Designing a nanobody against a Rieske domain from Chloroflexota

A tryptophan, set in a loop beside a histidine, is the most distinctive residue of this site on a Rieske domain-containing protein from Chloroflexota. The site also includes strands, other loops and helical residues. The binder is a nanobody of 114 residues.

The target, possibly one domain of the full protein, is: MTEEADFKKVAQVSDIEEGQIVAVEVARELIVLSKLEGEIYAINEMCGHSNGPLADGFIDGDQIECPWHGSRFCLKTGEVTQGPATESVARYAVRVDGDDIFLGPVIG

The starting nanobody is: QVQLVESGGGLVQVGGSLRLSCVVSGSIDSLGFMGWYRQAPGKRREMVADINSDGDPNYAGSVKGRFTISRDNAKKTSYLQMNNVKPEDTGVYYCRLVSPGSYWGQGTQVTVSS

All structures and binding effects here are inferred by computation, not observed. Residues are numbered sequentially along each chain, without an antibody numbering scheme. Both chains have a D56, so watch which is meant. Every replacement is in the binder, and each trial is made on and compared with the current lead, initially the starting design.

What happens with N58E+R96Y? The binder's N58, in CDR2, has no steady contact, while its R96, in CDR3, forms salt bridges with target E45 and D56. The pair is predicted to be strongly deleterious, and the variant cannot be placed with confidence. Tyrosine cannot supply the positive charge those acids pair with, a likely cause, although the replacements are not tested separately.

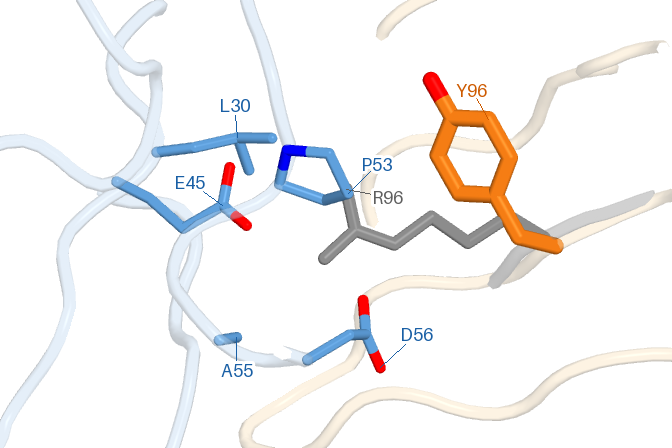
R96Y, laid onto the earlier design's pose, near target E45 and D56, with the old side chain gray, the new one orange and target residues blue. Throughout, dashed lines are the polar contacts of just the one model drawn; the text goes by what most predictions agree on, which may be fewer bonds.

How does G32S+G101F fare? G32 in CDR1 only brushes target E25, and G101 in CDR3 makes a backbone-to-backbone hydrogen bond with target A23, a strand residue. Predicted binding is essentially unchanged. S32 hydrogen-bonds to E25 and F101 rests against target Q20 and V22, but the backbone bond goes, as does binder V98's contact with target V24. Gains and losses may cancel.

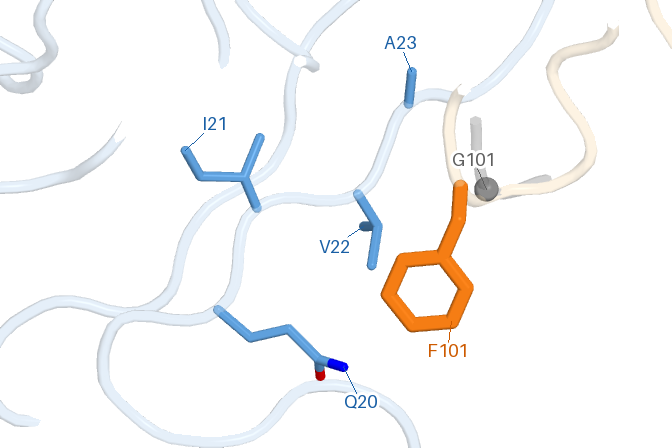
G101F with target Q20, I21, V22 and A23.

What about G32A+S53A? G32 grazes target E25, to which S53 in CDR2 hydrogen-bonds, through its backbone as well. The pair is predicted to be tolerated. A32 still only grazes E25, and A53 has no steady contact. In the framework, Y37 and R44 lose touch with target W68, while R44 gains contact with target S50. The S53 bonds appear dispensable.

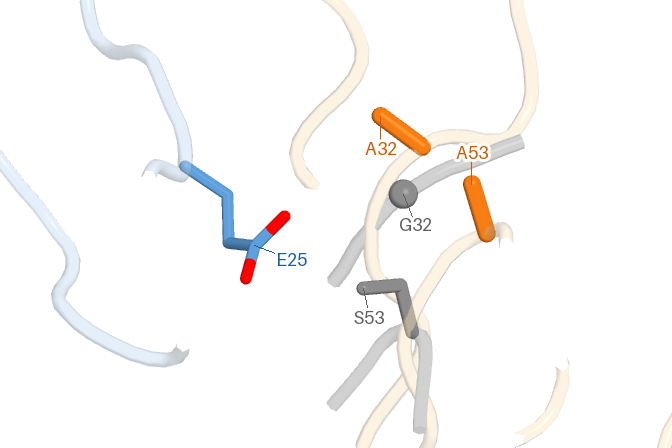
S53A and G32A with target E25.

Does D56E make a difference? The binder's D56, in CDR2, lightly touches R28 in a target loop. The replacement is predicted to be neutral. The longer glutamate lies against R28 and forms a salt bridge, but brings no clear benefit, perhaps because water competes for both charges.

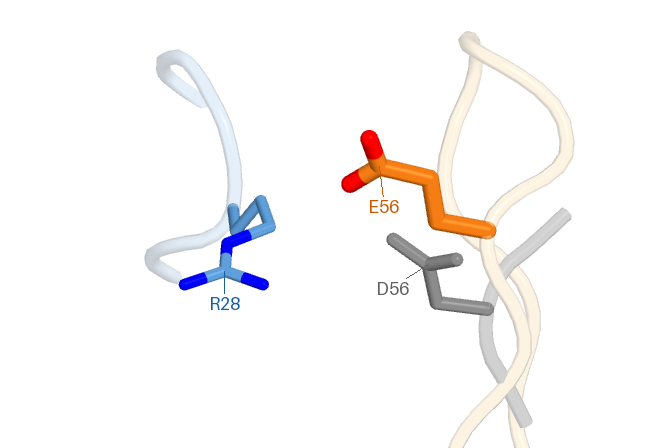
Binder D56E with target R28.

What does S102L do? The binder's S102, in CDR3, hydrogen-bonds to target D56, a helical residue. Leucine is predicted to destabilize the complex severely, and no reliable pose emerges. It probably both removes a hydrogen-bond donor and puts hydrocarbon bulk beside a carboxylate.

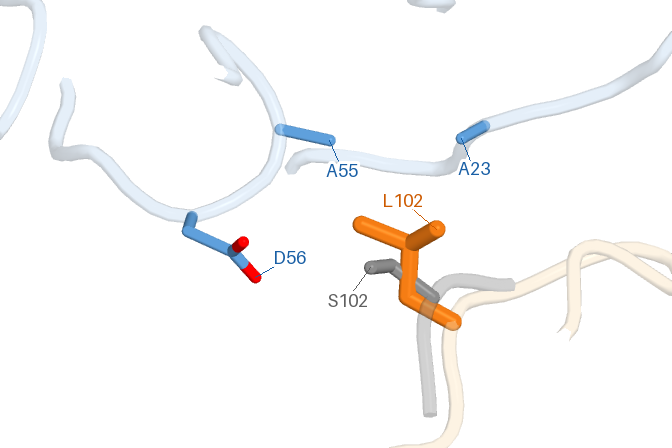
S102L with target A23, A55 and D56.

Where does S53D+R96G lead? S53 hydrogen-bonds to target E25, and R96 pairs with target E45 and D56. Predicted binding is sharply reduced, with no dependable model of the complex. Since S53 could become alanine, and R96 was also replaced in the first trial, suspicion falls on the missing arginine. An aspartate near E25 could add repulsion, however.

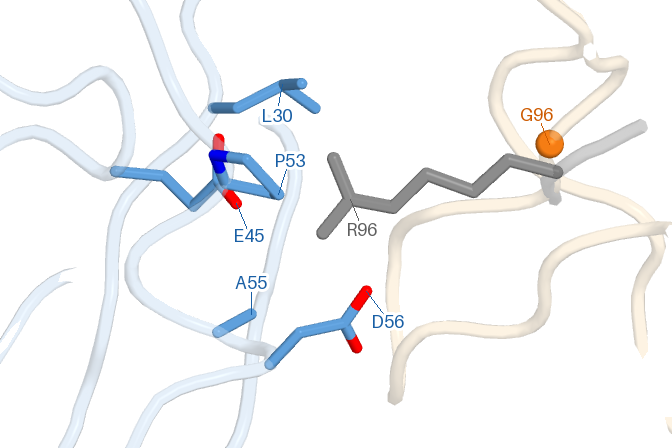
R96G with target L30, E45, P53, A55 and D56.

How does the complex respond to P100I? P100 in CDR3 makes only glancing contact with target A23 and V24. Isoleucine is predicted to be neutral. It skims those residues and target V22, while binder R44 gains a hydrogen bond to target H69. The side chain apparently fits without settling against the strand.

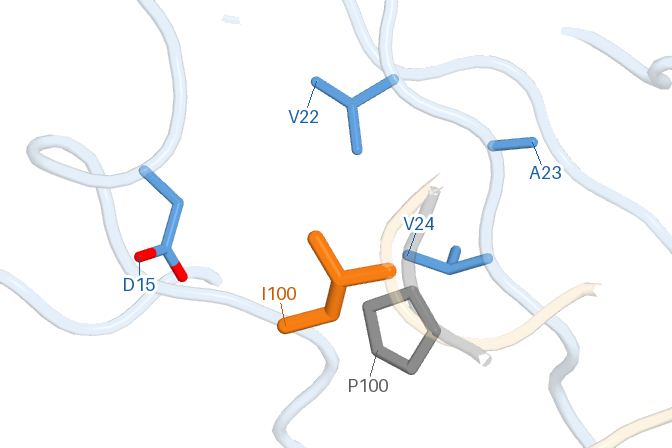
P100I with target D15, V22, A23 and V24.

What follows from S102D? The binder's serine hydrogen-bonds to target D56. This variant is predicted to bind more weakly, and its position on the target is uncertain. Aspartate is small and polar, but it normally cannot donate a hydrogen bond and would likely repel the target's acid.

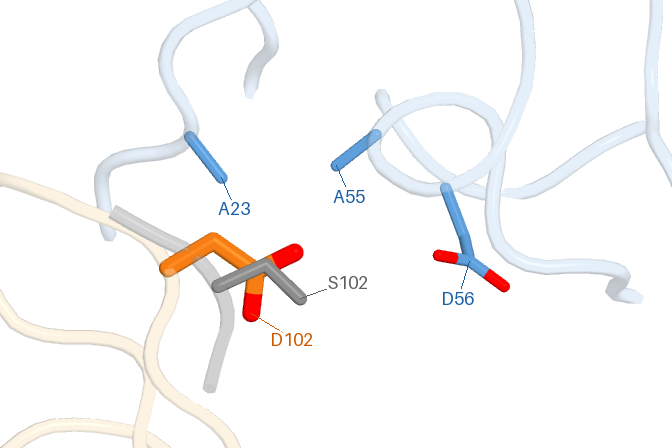
S102D with target A23, A55 and D56.

What does G32S do alone? The glycine is just within reach of target E25. Predicted binding is about the same. The serine also only brushes E25, without the hydrogen bond seen alongside G101F, so that bond seems to depend on context.

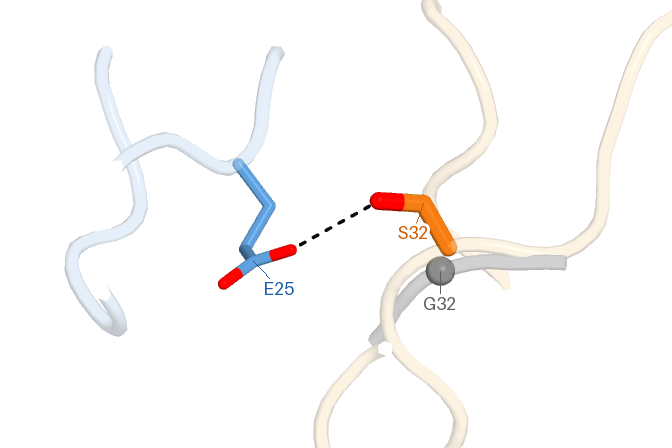
G32S with target E25.

How about R96F+V98H? R96 forms salt bridges with target E45 and D56, and V98, also in CDR3, nestles against target A23, V24 and L30. The combination is predicted to be highly damaging and yields no trustworthy pose. Phenylalanine removes the charge, and histidine brings a larger, polar ring to a hydrophobic patch. Either could be responsible, though every variant so far without R96 has fared badly.

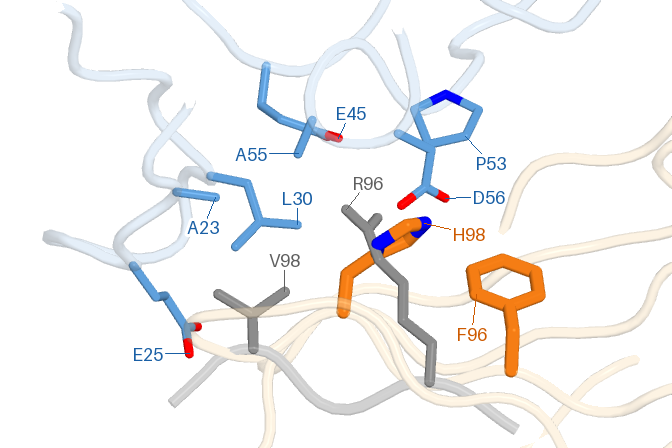
V98H and R96F with target A23, E25, L30, E45 and D56.

What is the effect of F33W+G101D? F33 in CDR1 lies against target L30 and M46 and hydrogen-bonds through its backbone to target E25, while G101 bonds to the backbone of target A23. Predicted binding is reduced, and the binding geometry is left unresolved. Tryptophan may be too large, or aspartate unwelcome on this acidic target; the trial cannot separate them.

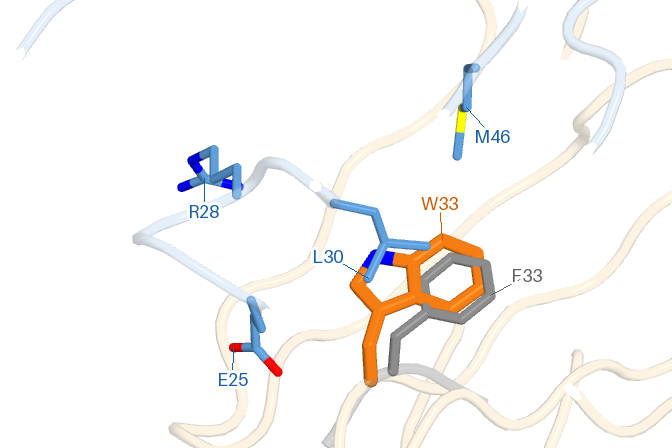
F33W with target E25, R28, L30 and M46.

And P100L? The proline just touches target A23 and V24. Leucine is predicted to be beneficial, and this variant becomes the current lead. L100 makes a backbone-to-backbone hydrogen bond with A23. Unlike proline, leucine has a backbone NH to donate, but so does isoleucine, which was neutral. Shape therefore probably matters too: leucine branches farther from the backbone and may let the loop approach the strand more easily.

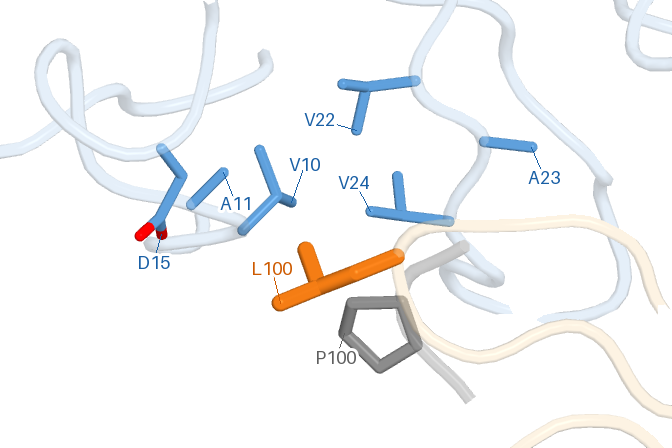
P100L with target A11, D15, V22, A23 and V24.

What does G101Q+S102A do to the current lead, which carries L100? G101 bonds to the backbone of target A23, and S102 to target D56. The pair is predicted to destabilize the complex. Q101 has no steady contact and A102 merely grazes D56. Binder F33 also loses its packing against target E25, and binder W104 against target P53. The missing hydrogen bonds may loosen CDR3, though neither replacement is isolated.

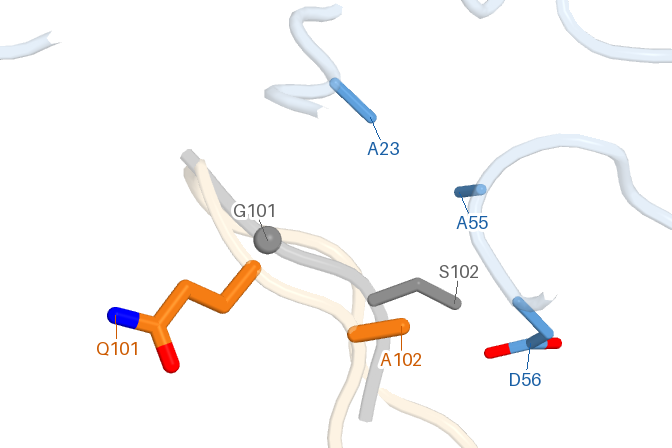
S102A and G101Q with target A23, A55 and D56.

How is I51R+G101D received? I51 in CDR2 has no lasting target contact, while G101 bonds to the backbone of target A23. The variant is predicted to bind much more weakly, and no convincing pose is found. Both variants with D101 have lost ground, but position 51 usually points into a nanobody's core, so arginine might disturb the fold itself.

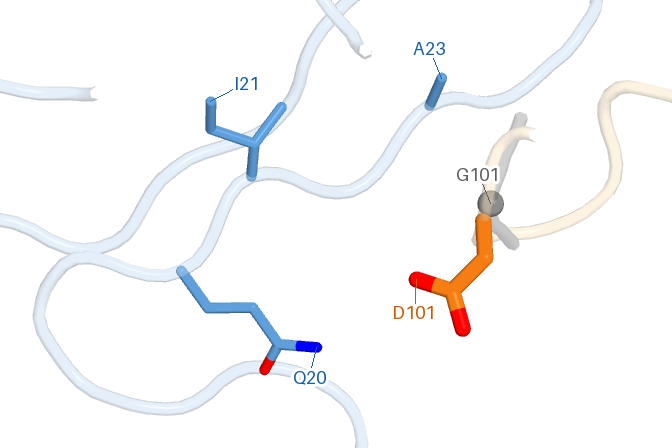
G101D with target Q20, I21 and A23.

What comes of S99D+S102E? S99 in CDR3 lightly touches target A23, and S102 hydrogen-bonds to target D56. Predicted binding is greatly reduced, and the nanobody cannot be positioned reliably. Adding acids to a loop that faces target E45 and D56 plausibly causes repulsion, in keeping with S102D.

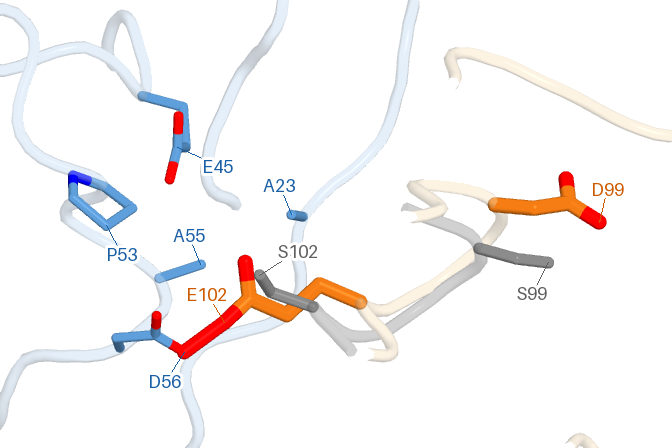
S102E and S99D with target A23, E45, P53, A55 and D56.

What happens with G32S+F33Y? In the current lead, G32 has no steady contact, and F33 rests on target E25 and L30. The pair is predicted to be advantageous and is carried forward. S32 grazes E25, Y33 keeps the same partners as phenylalanine, and L100 now packs against target V22. G32S alone was neutral on the starting design, which hints at the tyrosine, but the contacts show no specific role for its hydroxyl.

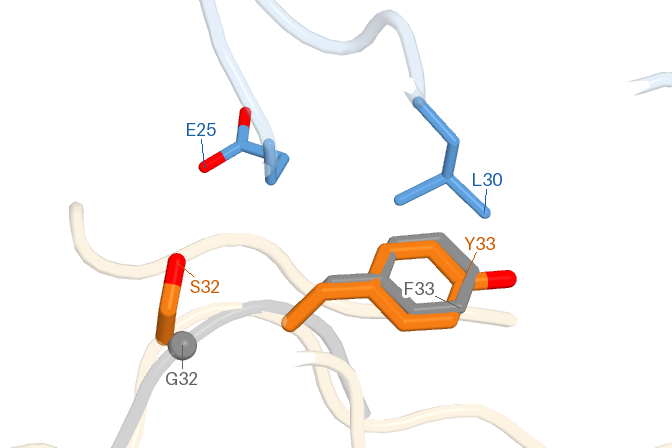
F33Y and G32S with target E25 and L30.

How does Y33F+D56E compare? Y33 lies against target E25 and L30, and the binder's D56 now hydrogen-bonds through a backbone atom to target R28. The combination is predicted to be deleterious. F33 keeps the ring's contacts, and E56 forms a salt bridge with R28 in place of the hydrogen bond. As D56E was neutral earlier, this again suggests a preference for tyrosine, although that earlier test used a different background.

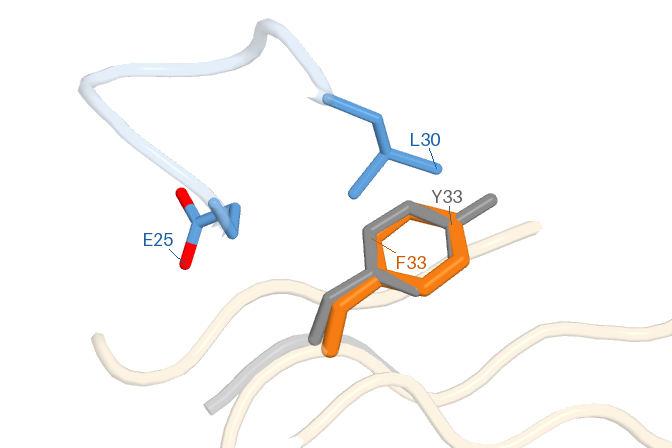
Y33F with target E25 and L30.

What do you expect from V98T+S102T? V98 sits against target A23, V24 and L30, and S102 hydrogen-bonds to target D56. The pair is predicted to be severely damaging, leaving no credible pose. Threonine matches valine's shape but brings a hydroxyl to the hydrophobic patch; at 102 it keeps the hydroxyl but adds a methyl group that may crowd it. Either small change could explain the loss.

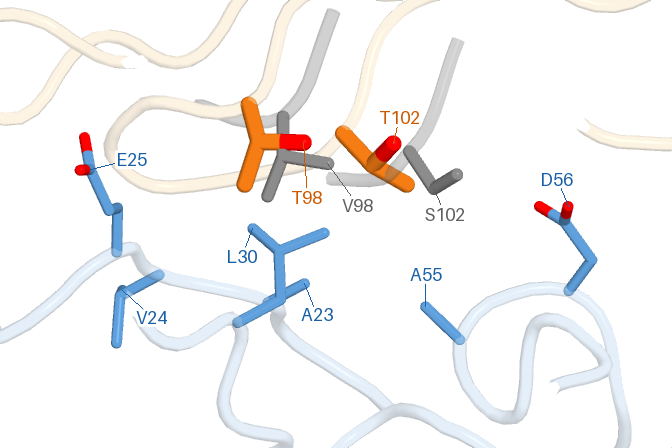
V98T and S102T with target A23, V24, L30 and D56.

And what of P57T+N58G, in CDR2? In the current lead, P57 makes a backbone hydrogen bond with target R28, which N58 only brushes. The pair is predicted to stabilize the complex and is kept. T57 and G58 retain those contacts, but their neighbors gain: binder D50 forms a salt bridge with R28, and binder N52 packs against R28 and hydrogen-bonds to target E25. Binder V98 loses contact with target V24. A more flexible backbone may let CDR2 settle around R28, though neither replacement can be credited alone.

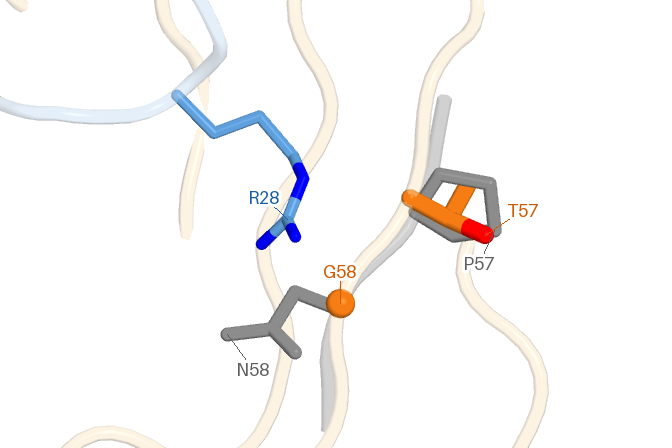
P57T and N58G with target R28.

The best design overall carries G32S+F33Y+P57T+N58G+P100L. It is predicted to bind far more tightly than the starting design, and its interface is modelled with moderate confidence.

Its sequence is: QVQLVESGGGLVQVGGSLRLSCVVSGSIDSLSYMGWYRQAPGKRREMVADINSDGDTGYAGSVKGRFTISRDNAKKTSYLQMNNVKPEDTGVYYCRLVSLGSYWGQGTQVTVSS

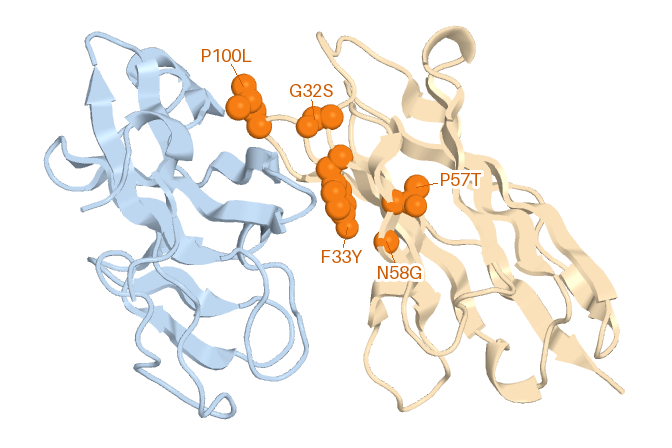
The whole final complex, with the target pale blue, the binder pale orange and side chains that differ from the start as orange spheres.

What does this target want from a binder? The predictions favor a positive charge and hydrogen-bond donors facing its acidic E45 and D56, supplied by binder R96, S102 and W104. Every variant that replaces R96 or S102 is predicted to bind more weakly, although only S102 is tested alone. Along the target's strands, they favor a compact hydrophobic V98 against A23 and L30, and leucine at binder position 100, packing against target D15 and V22 and bonding to the backbone of A23. Tyrosine appears preferable at binder position 33, over target E25 and L30.

Around target R28, the predictions favor a CDR2 with T57 and G58, where binder D50 supplies the opposite charge. Target W68 touches the framework's R45, but some contacts with it can be lost at no predicted cost. Binder positions 32 and 53 accept small replacements, and an added salt bridge from position 56 earns nothing by itself. What the predictions argue against is losing the charge at 96, adding acids to CDR3, making 98 polar, or putting anything tried other than serine at 102.